# Reshaping a nanobody against a Bacteriovorax BON domain-containing protein

We start with a nanobody that sits against the helices of a BON domain-containing protein from Bacteriovorax, its CDR3 reaching toward neighboring loops. All structures and binding effects here come from computation; none is a laboratory measurement.

Here is the target: MSERNIVIRSNEQVRKEIYKAVGEESGIDVHVHDGIVRLTGVVDTEESLDFIESTIRELPGVDDVENELTVKIVQ

And here is the starting nanobody: QVQLVESGGGLVQAGDSLRLSCAASGRTSSLIIMGWFRQAPGKERERVASILLKLGVTDYADSVKGRFTISRDNAKRTLYLQMNTLKPEDTAVYYCAALNTKLEMYWGQGTQVTVSS

Predicted structure:
């Protein structure tokens, strides 16, 4: 049996772990359903967006990330 | 305010190893993710590796998995990239990057890595 099938985490446990990692003051809203993490919020660059998504995808209990972060328009 | 300074780049042969360092200074306690990006001539800058500082969770681009290892020394606020089995396609300027709790991105000036066949 793969270790993935042994891990039991609620949507709320995964959500709390993400907030612990990125900080609640970051302005990222986190929604979790069945190991799929949806992220919304504003970042300053597309590279920031990729940086956050790729790193969060590696957290235990995260099967996929729906990245809805948007890039801040700075003029 | 965070300042990042890379070092350790150079010219090496294919198959060689190289270790990059990134010294972080300033308000480093506010950082949540650090990592390495690279940019080859004529290409967009791409993510190479990242580490979630509080939990130690790491991520790697597919092209470097199994060859590169990201790590850090919290006592010195230094980020490392160990690059093994280097290939000519790894030739690029490598940038240290950090993201703070306000989702602001900081960049170093870059260090050149050139891999000859």
């Amino acid at each position: 049996m793969s270790e993935r099938n042994i891990v039991i985490r609620s949507n709320e446990q995964v959500r709390k772990e993400i907030y612990k990692a990125v900080g609640e003051e970051s302005g990222i809203d986190v929604h979790v359903h069945d190991g799929i993490v949806r992220l919304t919020g504003v970042v300053d660059t597309e590279e920031s967006l990729d940086f956050i998504e790729s790193t969060i995808r590696e957290l235990p209990g995260v099967d996929d990330v729906e990245n809805e972060l948007t890039v801040k328009i700075v003029q | 305010q965070v300042q990042l300074v890379e070092s350790g780049g150079g010219l090496v042969q294919a198959g060689d190893s190289l270790r990059l360092s990134c010294a972080a200074s300033g308000r480093t306690s506010s950082l949540i993710i650090m990592g390495w990006f690279r940019q080859a001539p004529g290409k967009e800058r791409e993510r190479v590796a990242s580490i979630l500082l509080k939990l130690g969770v790491t991520d790697y681009a597919d092209s470097v998995k199994g060859r590169f290892t990201i790590s850090r020394d919290n006592a010195k606020r230094t980020l490392y990239l160990q690059m093994n089995t280097l290939k000519p396609e790894d030739t690029a300027v490598y940038y240290c990057a950090a993201l703070n709790t306000k989702l602001e991105m900081y960049w170093g000036q870059g260090t050149q890595v050139t891999v000859s066949s």

Residues are numbered sequentially along each chain, without an antibody numbering scheme. Binder I33, F37, A97, L99 and M105 gather around the target's F51. CDR2 lies across target A21, T55 and E58, while the binder's framework arginines R45 and R47 form salt bridges with target E47 and D50.

We build each candidate on the best design so far, the template, and compare the two.

## D59->S

Binder D59, in CDR2, rests against target S54 and E58. Changing it to serine is predicted to strengthen binding. The serine hydrogen-bonds to the backbone of target S54, and a negative charge disappears from beside E58, which probably relieves repulsion. This candidate becomes the template.

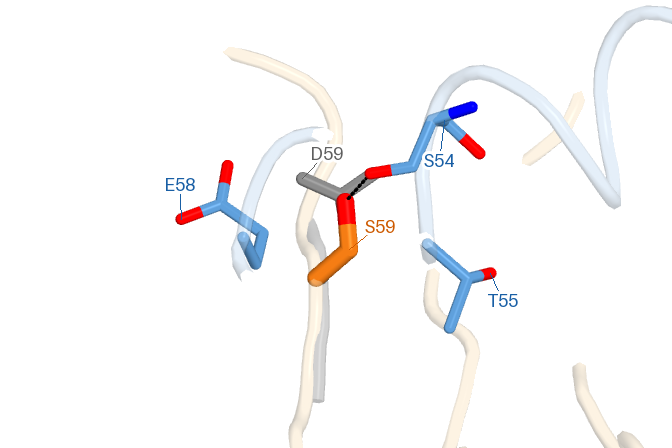
D59->S near target S54, T55 and E58, with the old side chain gray, the new one orange and target residues blue. The close-ups each come from a single predicted structure, whose polar contacts are dashed; a bond that most other predictions lack is treated as absent in the text.

## L52->S and L99->S

Now two binder leucines become serines: L52 in CDR2, which touches target A21, T55 and L59, and L99 in CDR3, which touches target F51 and I52. The pair is predicted to be tolerated, without gain, so the template stays. S52 only grazes the target and S99 keeps just F51. New contacts from binder L103 may offset the lost packing.

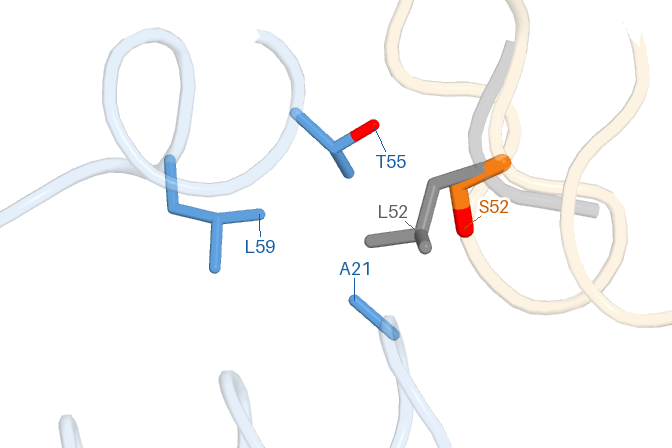
L52->S with target A21, T55 and L59.

## L103->Y

In CDR3, binder L103 leans on target loop residue S26 and on I28. With tyrosine here, predicted affinity is much lower, and we keep leucine. Yet the tyrosine hydrogen-bonds to target S26 and adds contacts with V43 and I52. Those contacts don't explain the loss; perhaps the ring is too bulky to fit comfortably.

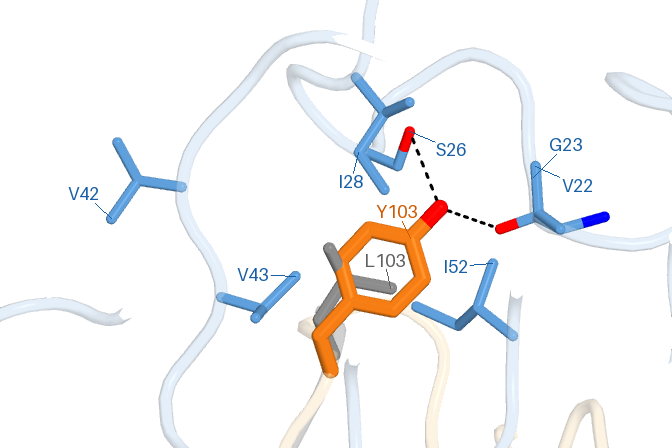
L103->Y among target residues including S26, I28, V43 and I52.

## T101->S

Binder T101, also in CDR3, only brushes target V22, E25 and S26. Serine leaves predicted affinity essentially unchanged and is not adopted. It makes the same faint contacts, so threonine's extra methyl group seems to contribute little.

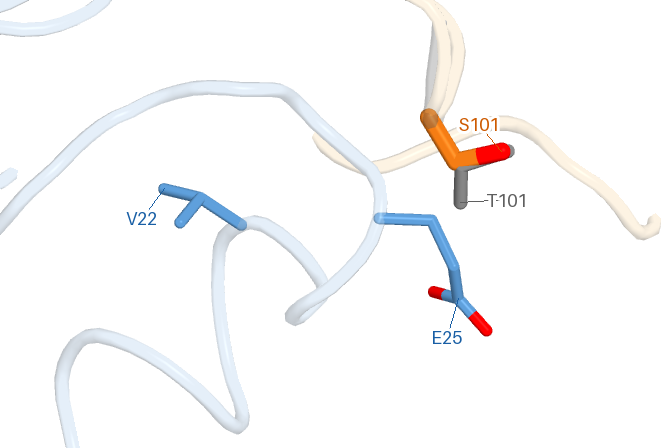
T101->S beside target V22 and E25.

## L55->M and L103->V

Binder L55, in CDR2, lies against target K20 and A21, while L103 meets target S26 and I28. Substituting methionine and valine, respectively, is predicted to weaken binding, and we take neither. The methionine shifts to target L59, while the valine keeps the old contacts and adds V43. Leaving K20 and A21 might be costly, but we cannot separate the two mutations.

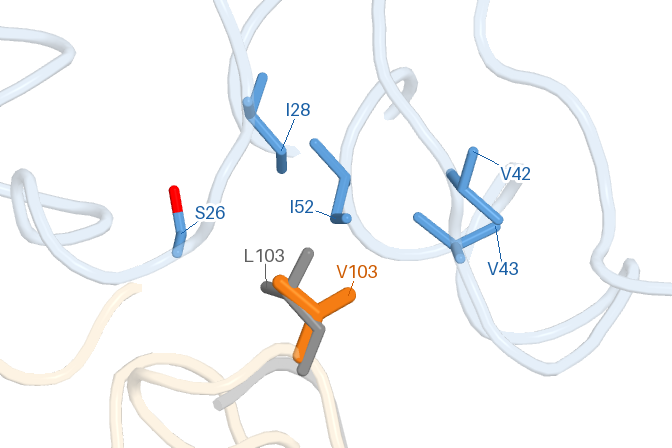
L103->V near target S26, I28, V42, V43 and I52.

## I32->T and T101->S

Here we combine threonine at binder I32, a CDR1 residue touching target V22, with serine at the lightly engaged T101. The combination is predicted to be damaging, so the template stands. T32 touches target A21 and V22, S101 hydrogen-bonds to target E25, and binder L55 loses target K20. Since T101->S alone is neutral, suspicion falls on I32->T in this setting, possibly because threonine offers V22 less hydrophobic surface.

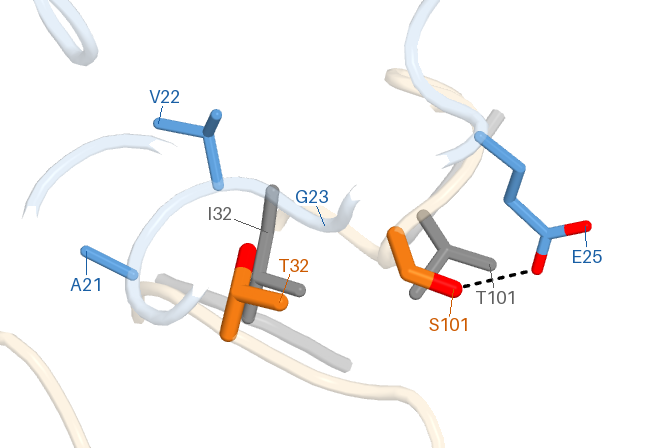
T101->S and I32->T with target A21, V22, G23 and E25.

## L52->Q and L103->G

Binder L52, against target A21, T55 and L59, becomes glutamine, and L103, against target S26 and I28, becomes glycine. Together they are predicted to stabilize the complex greatly, and both enter the template.

Q52 keeps contact with target A21 and T55 and adds a hydrogen bond to the A21 backbone. G103 hardly meets the target, and both framework salt bridges drop out of the model. Glutamine plausibly helps by combining reach with a polar tip, although this pair cannot tell us how to share the credit.

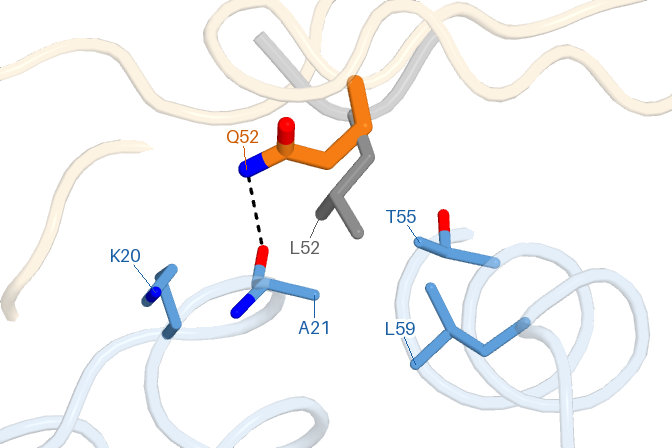
L52->Q with target K20, A21, T55 and L59.

## T101->K and G103->L

Binder T101 skims target G23, E25 and S26, and G103 skims S26, D44 and S48. We put lysine at the first and restore leucine at the second. Predicted affinity holds about level, and the template is unchanged. The lysine stays peripheral, while the leucine contacts target S26, I28 and I52. Leucine's uneventful return hints that Q52 drives the preceding gain, though the lysine clouds the comparison.

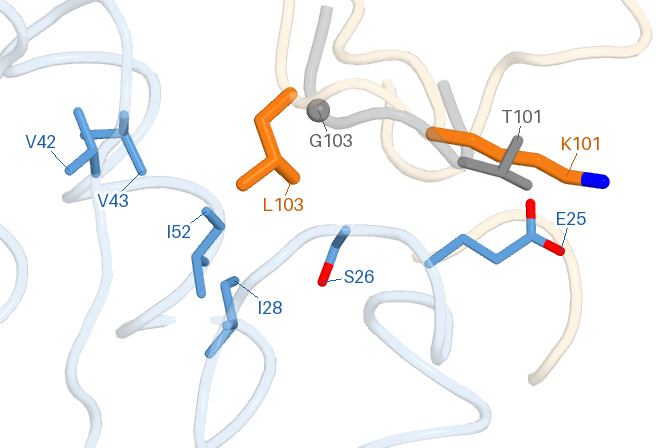
G103->L and T101->K near target residues including E25, S26, I28 and I52.

## I33->T, S59->D and L99->F

These mutations alter binder I33, which touches target F51 and T55; S59, which touches target S54; and L99, which touches target F51 and I52. They are predicted to be severely damaging, and we discard them. No reliable binding pose emerges, so we have no new contacts to read. Disturbed packing around F51 and a negative charge returning beside target E58 are both plausible causes.

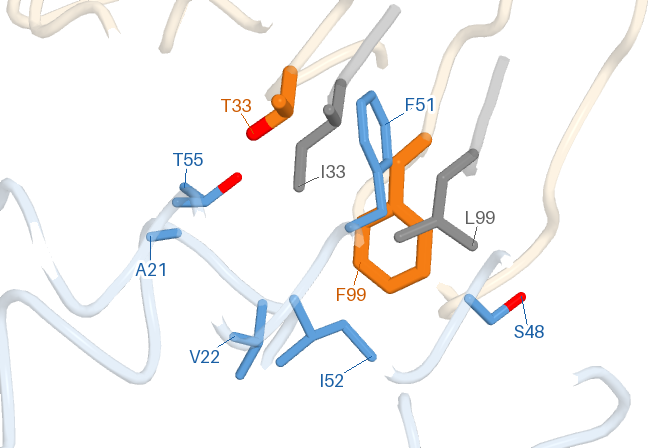
L99->F and I33->T around target residues including F51, I52 and T55.

## T101->S with Q52 and G103 in place

We revisit serine at binder T101, which now lies loosely beside target G23, E25 and S26. The mutation is predicted to be tolerated but brings no advantage, so threonine remains. The contacts stay just as faint, again suggesting that the methyl group matters little.

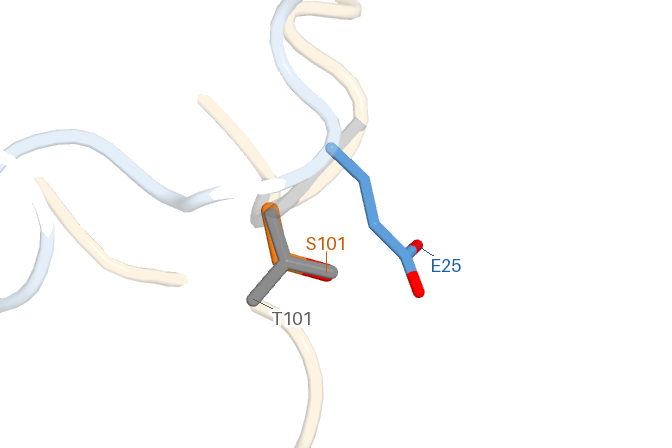
T101->S beside target E25.

## L55->I

In this template, binder L55 rests on target A21. Swapping in isoleucine makes no appreciable difference to predicted affinity, and we retain leucine. The isomer covers the same alanine, and binder V57 picks up target L59. This contact appears indifferent to where the side chain branches.

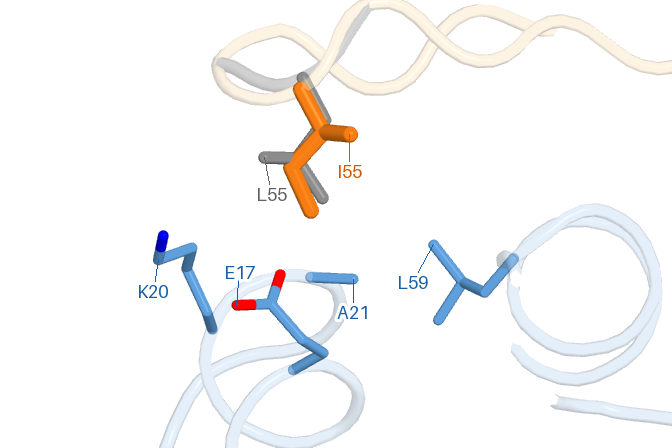
L55->I with target E17, K20, A21 and L59.

## S50->G

Binder S50, in CDR2, sits against target F51. Removing its side chain is predicted to neither strengthen nor weaken binding, so the template stays. Glycine scarcely reaches the ring, and the salt bridge from binder R45 to target E47 reappears. The serine's small contact seems dispensable.

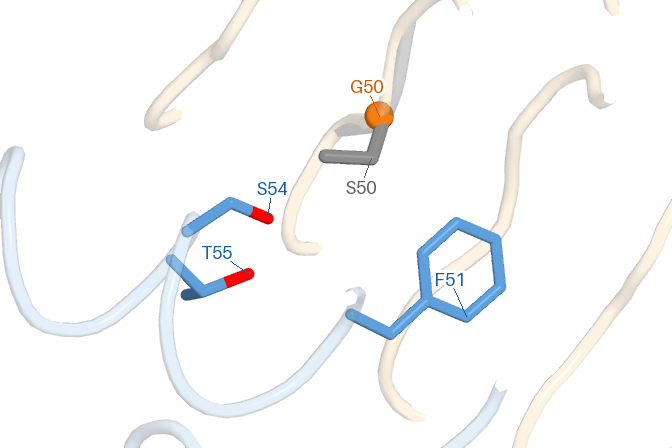
S50->G near target F51, S54 and T55.

## L55->Y

Back at binder L55 and its contact with target A21, we try tyrosine. This is predicted to be tolerated, with no gain to carry forward. The ring covers target K20 and A21, and its hydroxyl can account for a new hydrogen bond to E17. The position probably lies at an open edge, where bonds compete with water and add little.

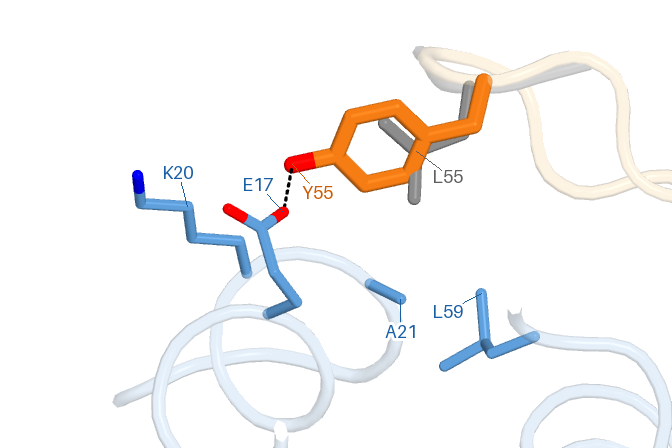
L55->Y with target E17, K20, A21 and L59.

## G35->D, T101->V and G103->F

All three binder positions make only glancing contact: G35 in CDR1 with target F51, T101 with the target loop around E25, and G103 with target S26, D44 and S48. With aspartate, valine and phenylalanine in their places, predicted affinity is far lower, and we reject the set. The model finds no dependable pose. Burying a charge near F51 could be responsible, as could another large ring at binder position 103.

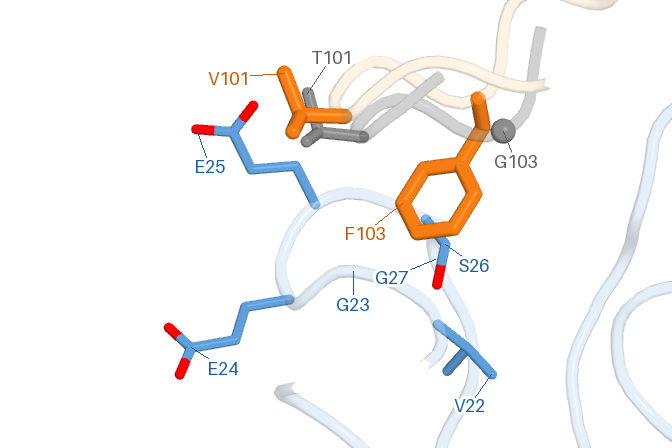
G103->F and T101->V, laid onto the earlier design's pose, beside target V22 through G27.

## I32->T, S50->N and T101->S

Binder I32 touches target V22, S50 touches target F51, and T101 skims the target loop. Changing them to threonine, asparagine and serine is predicted to be advantageous, and this candidate becomes the template.

N50 keeps the F51 contact and hydrogen-bonds to target S54 and T55. S101 makes backbone-to-backbone hydrogen bonds with target E25 and S26, while T32 stays on V22. Asparagine is an appealing explanation, since its amide suits those two hydroxyl-bearing residues and the other mutations together were unfavorable earlier. But that was a different template, and N50 is never tested alone.

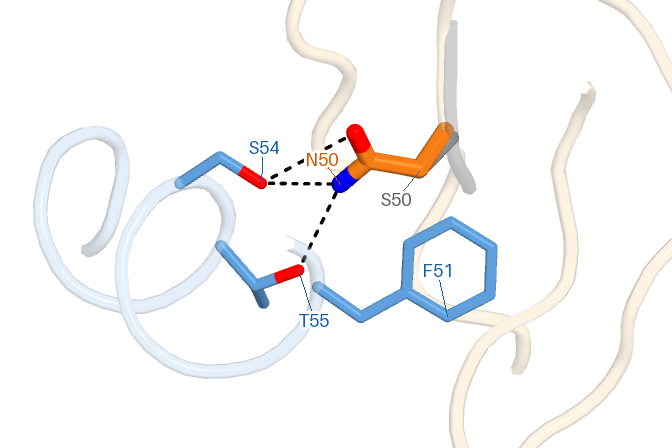
S50->N with target F51, S54 and T55.

## N50->K, S59->Q and G103->K

Next we lengthen three binder residues: N50, hydrogen-bonded to target S54 and T55 beside F51; S59, against target S54; and G103, loosely near target S26. Lysine, glutamine and lysine, respectively, are predicted to destabilize the complex severely, and none is kept. Without a trustworthy pose we can only speculate, but a long, charged lysine seems ill suited to the asparagine's place beside F51.

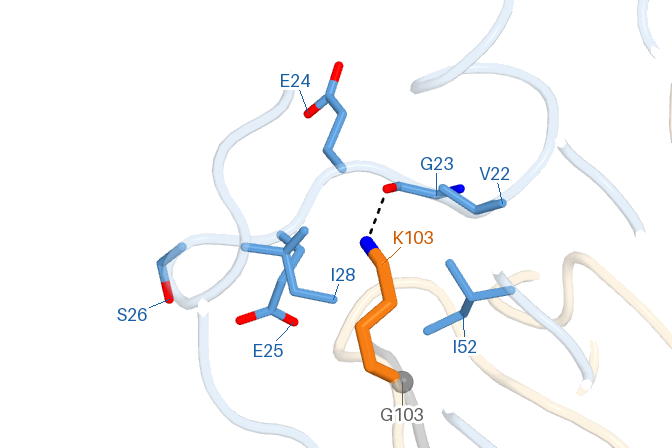
G103->K near target residues including E25, S26, I28 and I52.

## N50->Y and V57->F

This candidate puts tyrosine at binder N50, which engages target F51, S54 and T55, and phenylalanine at V57, a CDR2 residue touching target E58. The pair is predicted to weaken binding sharply, so the template holds. Y50 still hydrogen-bonds to target S54 and T55, and F57 contacts T55 and E58. However, binder I33, Q52 and S59 lose target V22, T55 and S54, respectively. The two rings may be displacing their neighbors.

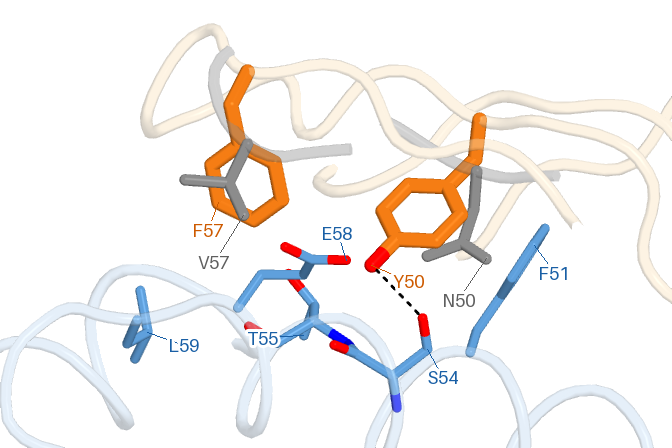
N50->Y and V57->F along target F51, S54, T55, E58 and L59.

## The resulting design

The best design overall carries I32->T, S50->N, L52->Q, D59->S, T101->S and L103->G. Its modelled interface is confident, and its predicted affinity is much higher than at the start.

Here is its sequence: QVQLVESGGGLVQAGDSLRLSCAASGRTSSLTIMGWFRQAPGKERERVANIQLKLGVTSYADSVKGRFTISRDNAKRTLYLQMNTLKPEDTAVYYCAALNSKGEMYWGQGTQVTVSS

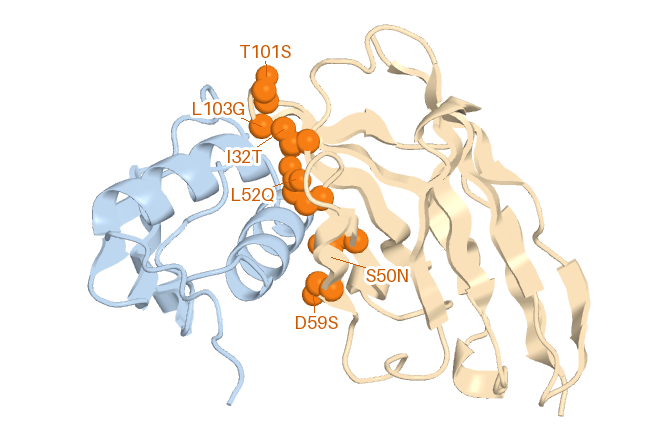
The final complex, with the target pale blue, the binder pale orange and side chains that differ from the start as orange spheres.

## What this target wants

The predictions favor a largely hydrophobic cradle for target F51 and I52, supplied by binder I33, F37, A97, L99 and M105. Binder R45 and W107 meet target E47 alongside it.

Around that core, they favor uncharged polar side chains of suitable reach: asparagine at binder 50 for target S54 and T55, glutamine at 52 for the backbone of target A21, and serine at 59 beside target E58. Only the last shows its benefit as a lone mutation. Binder 55 accepts leucine, isoleucine or tyrosine; serine or threonine suits 101, whose backbone can pair with the target loop; and glycine or leucine fits at 103.

They argue against a negative charge at binder 59 and tyrosine at 103. Less certainly, because the mutations come in groups, they disfavor new charges near target F51 and paired aromatic rings at binder 50 and 57. Throughout, extra contacts alone are a poor guide to predicted affinity.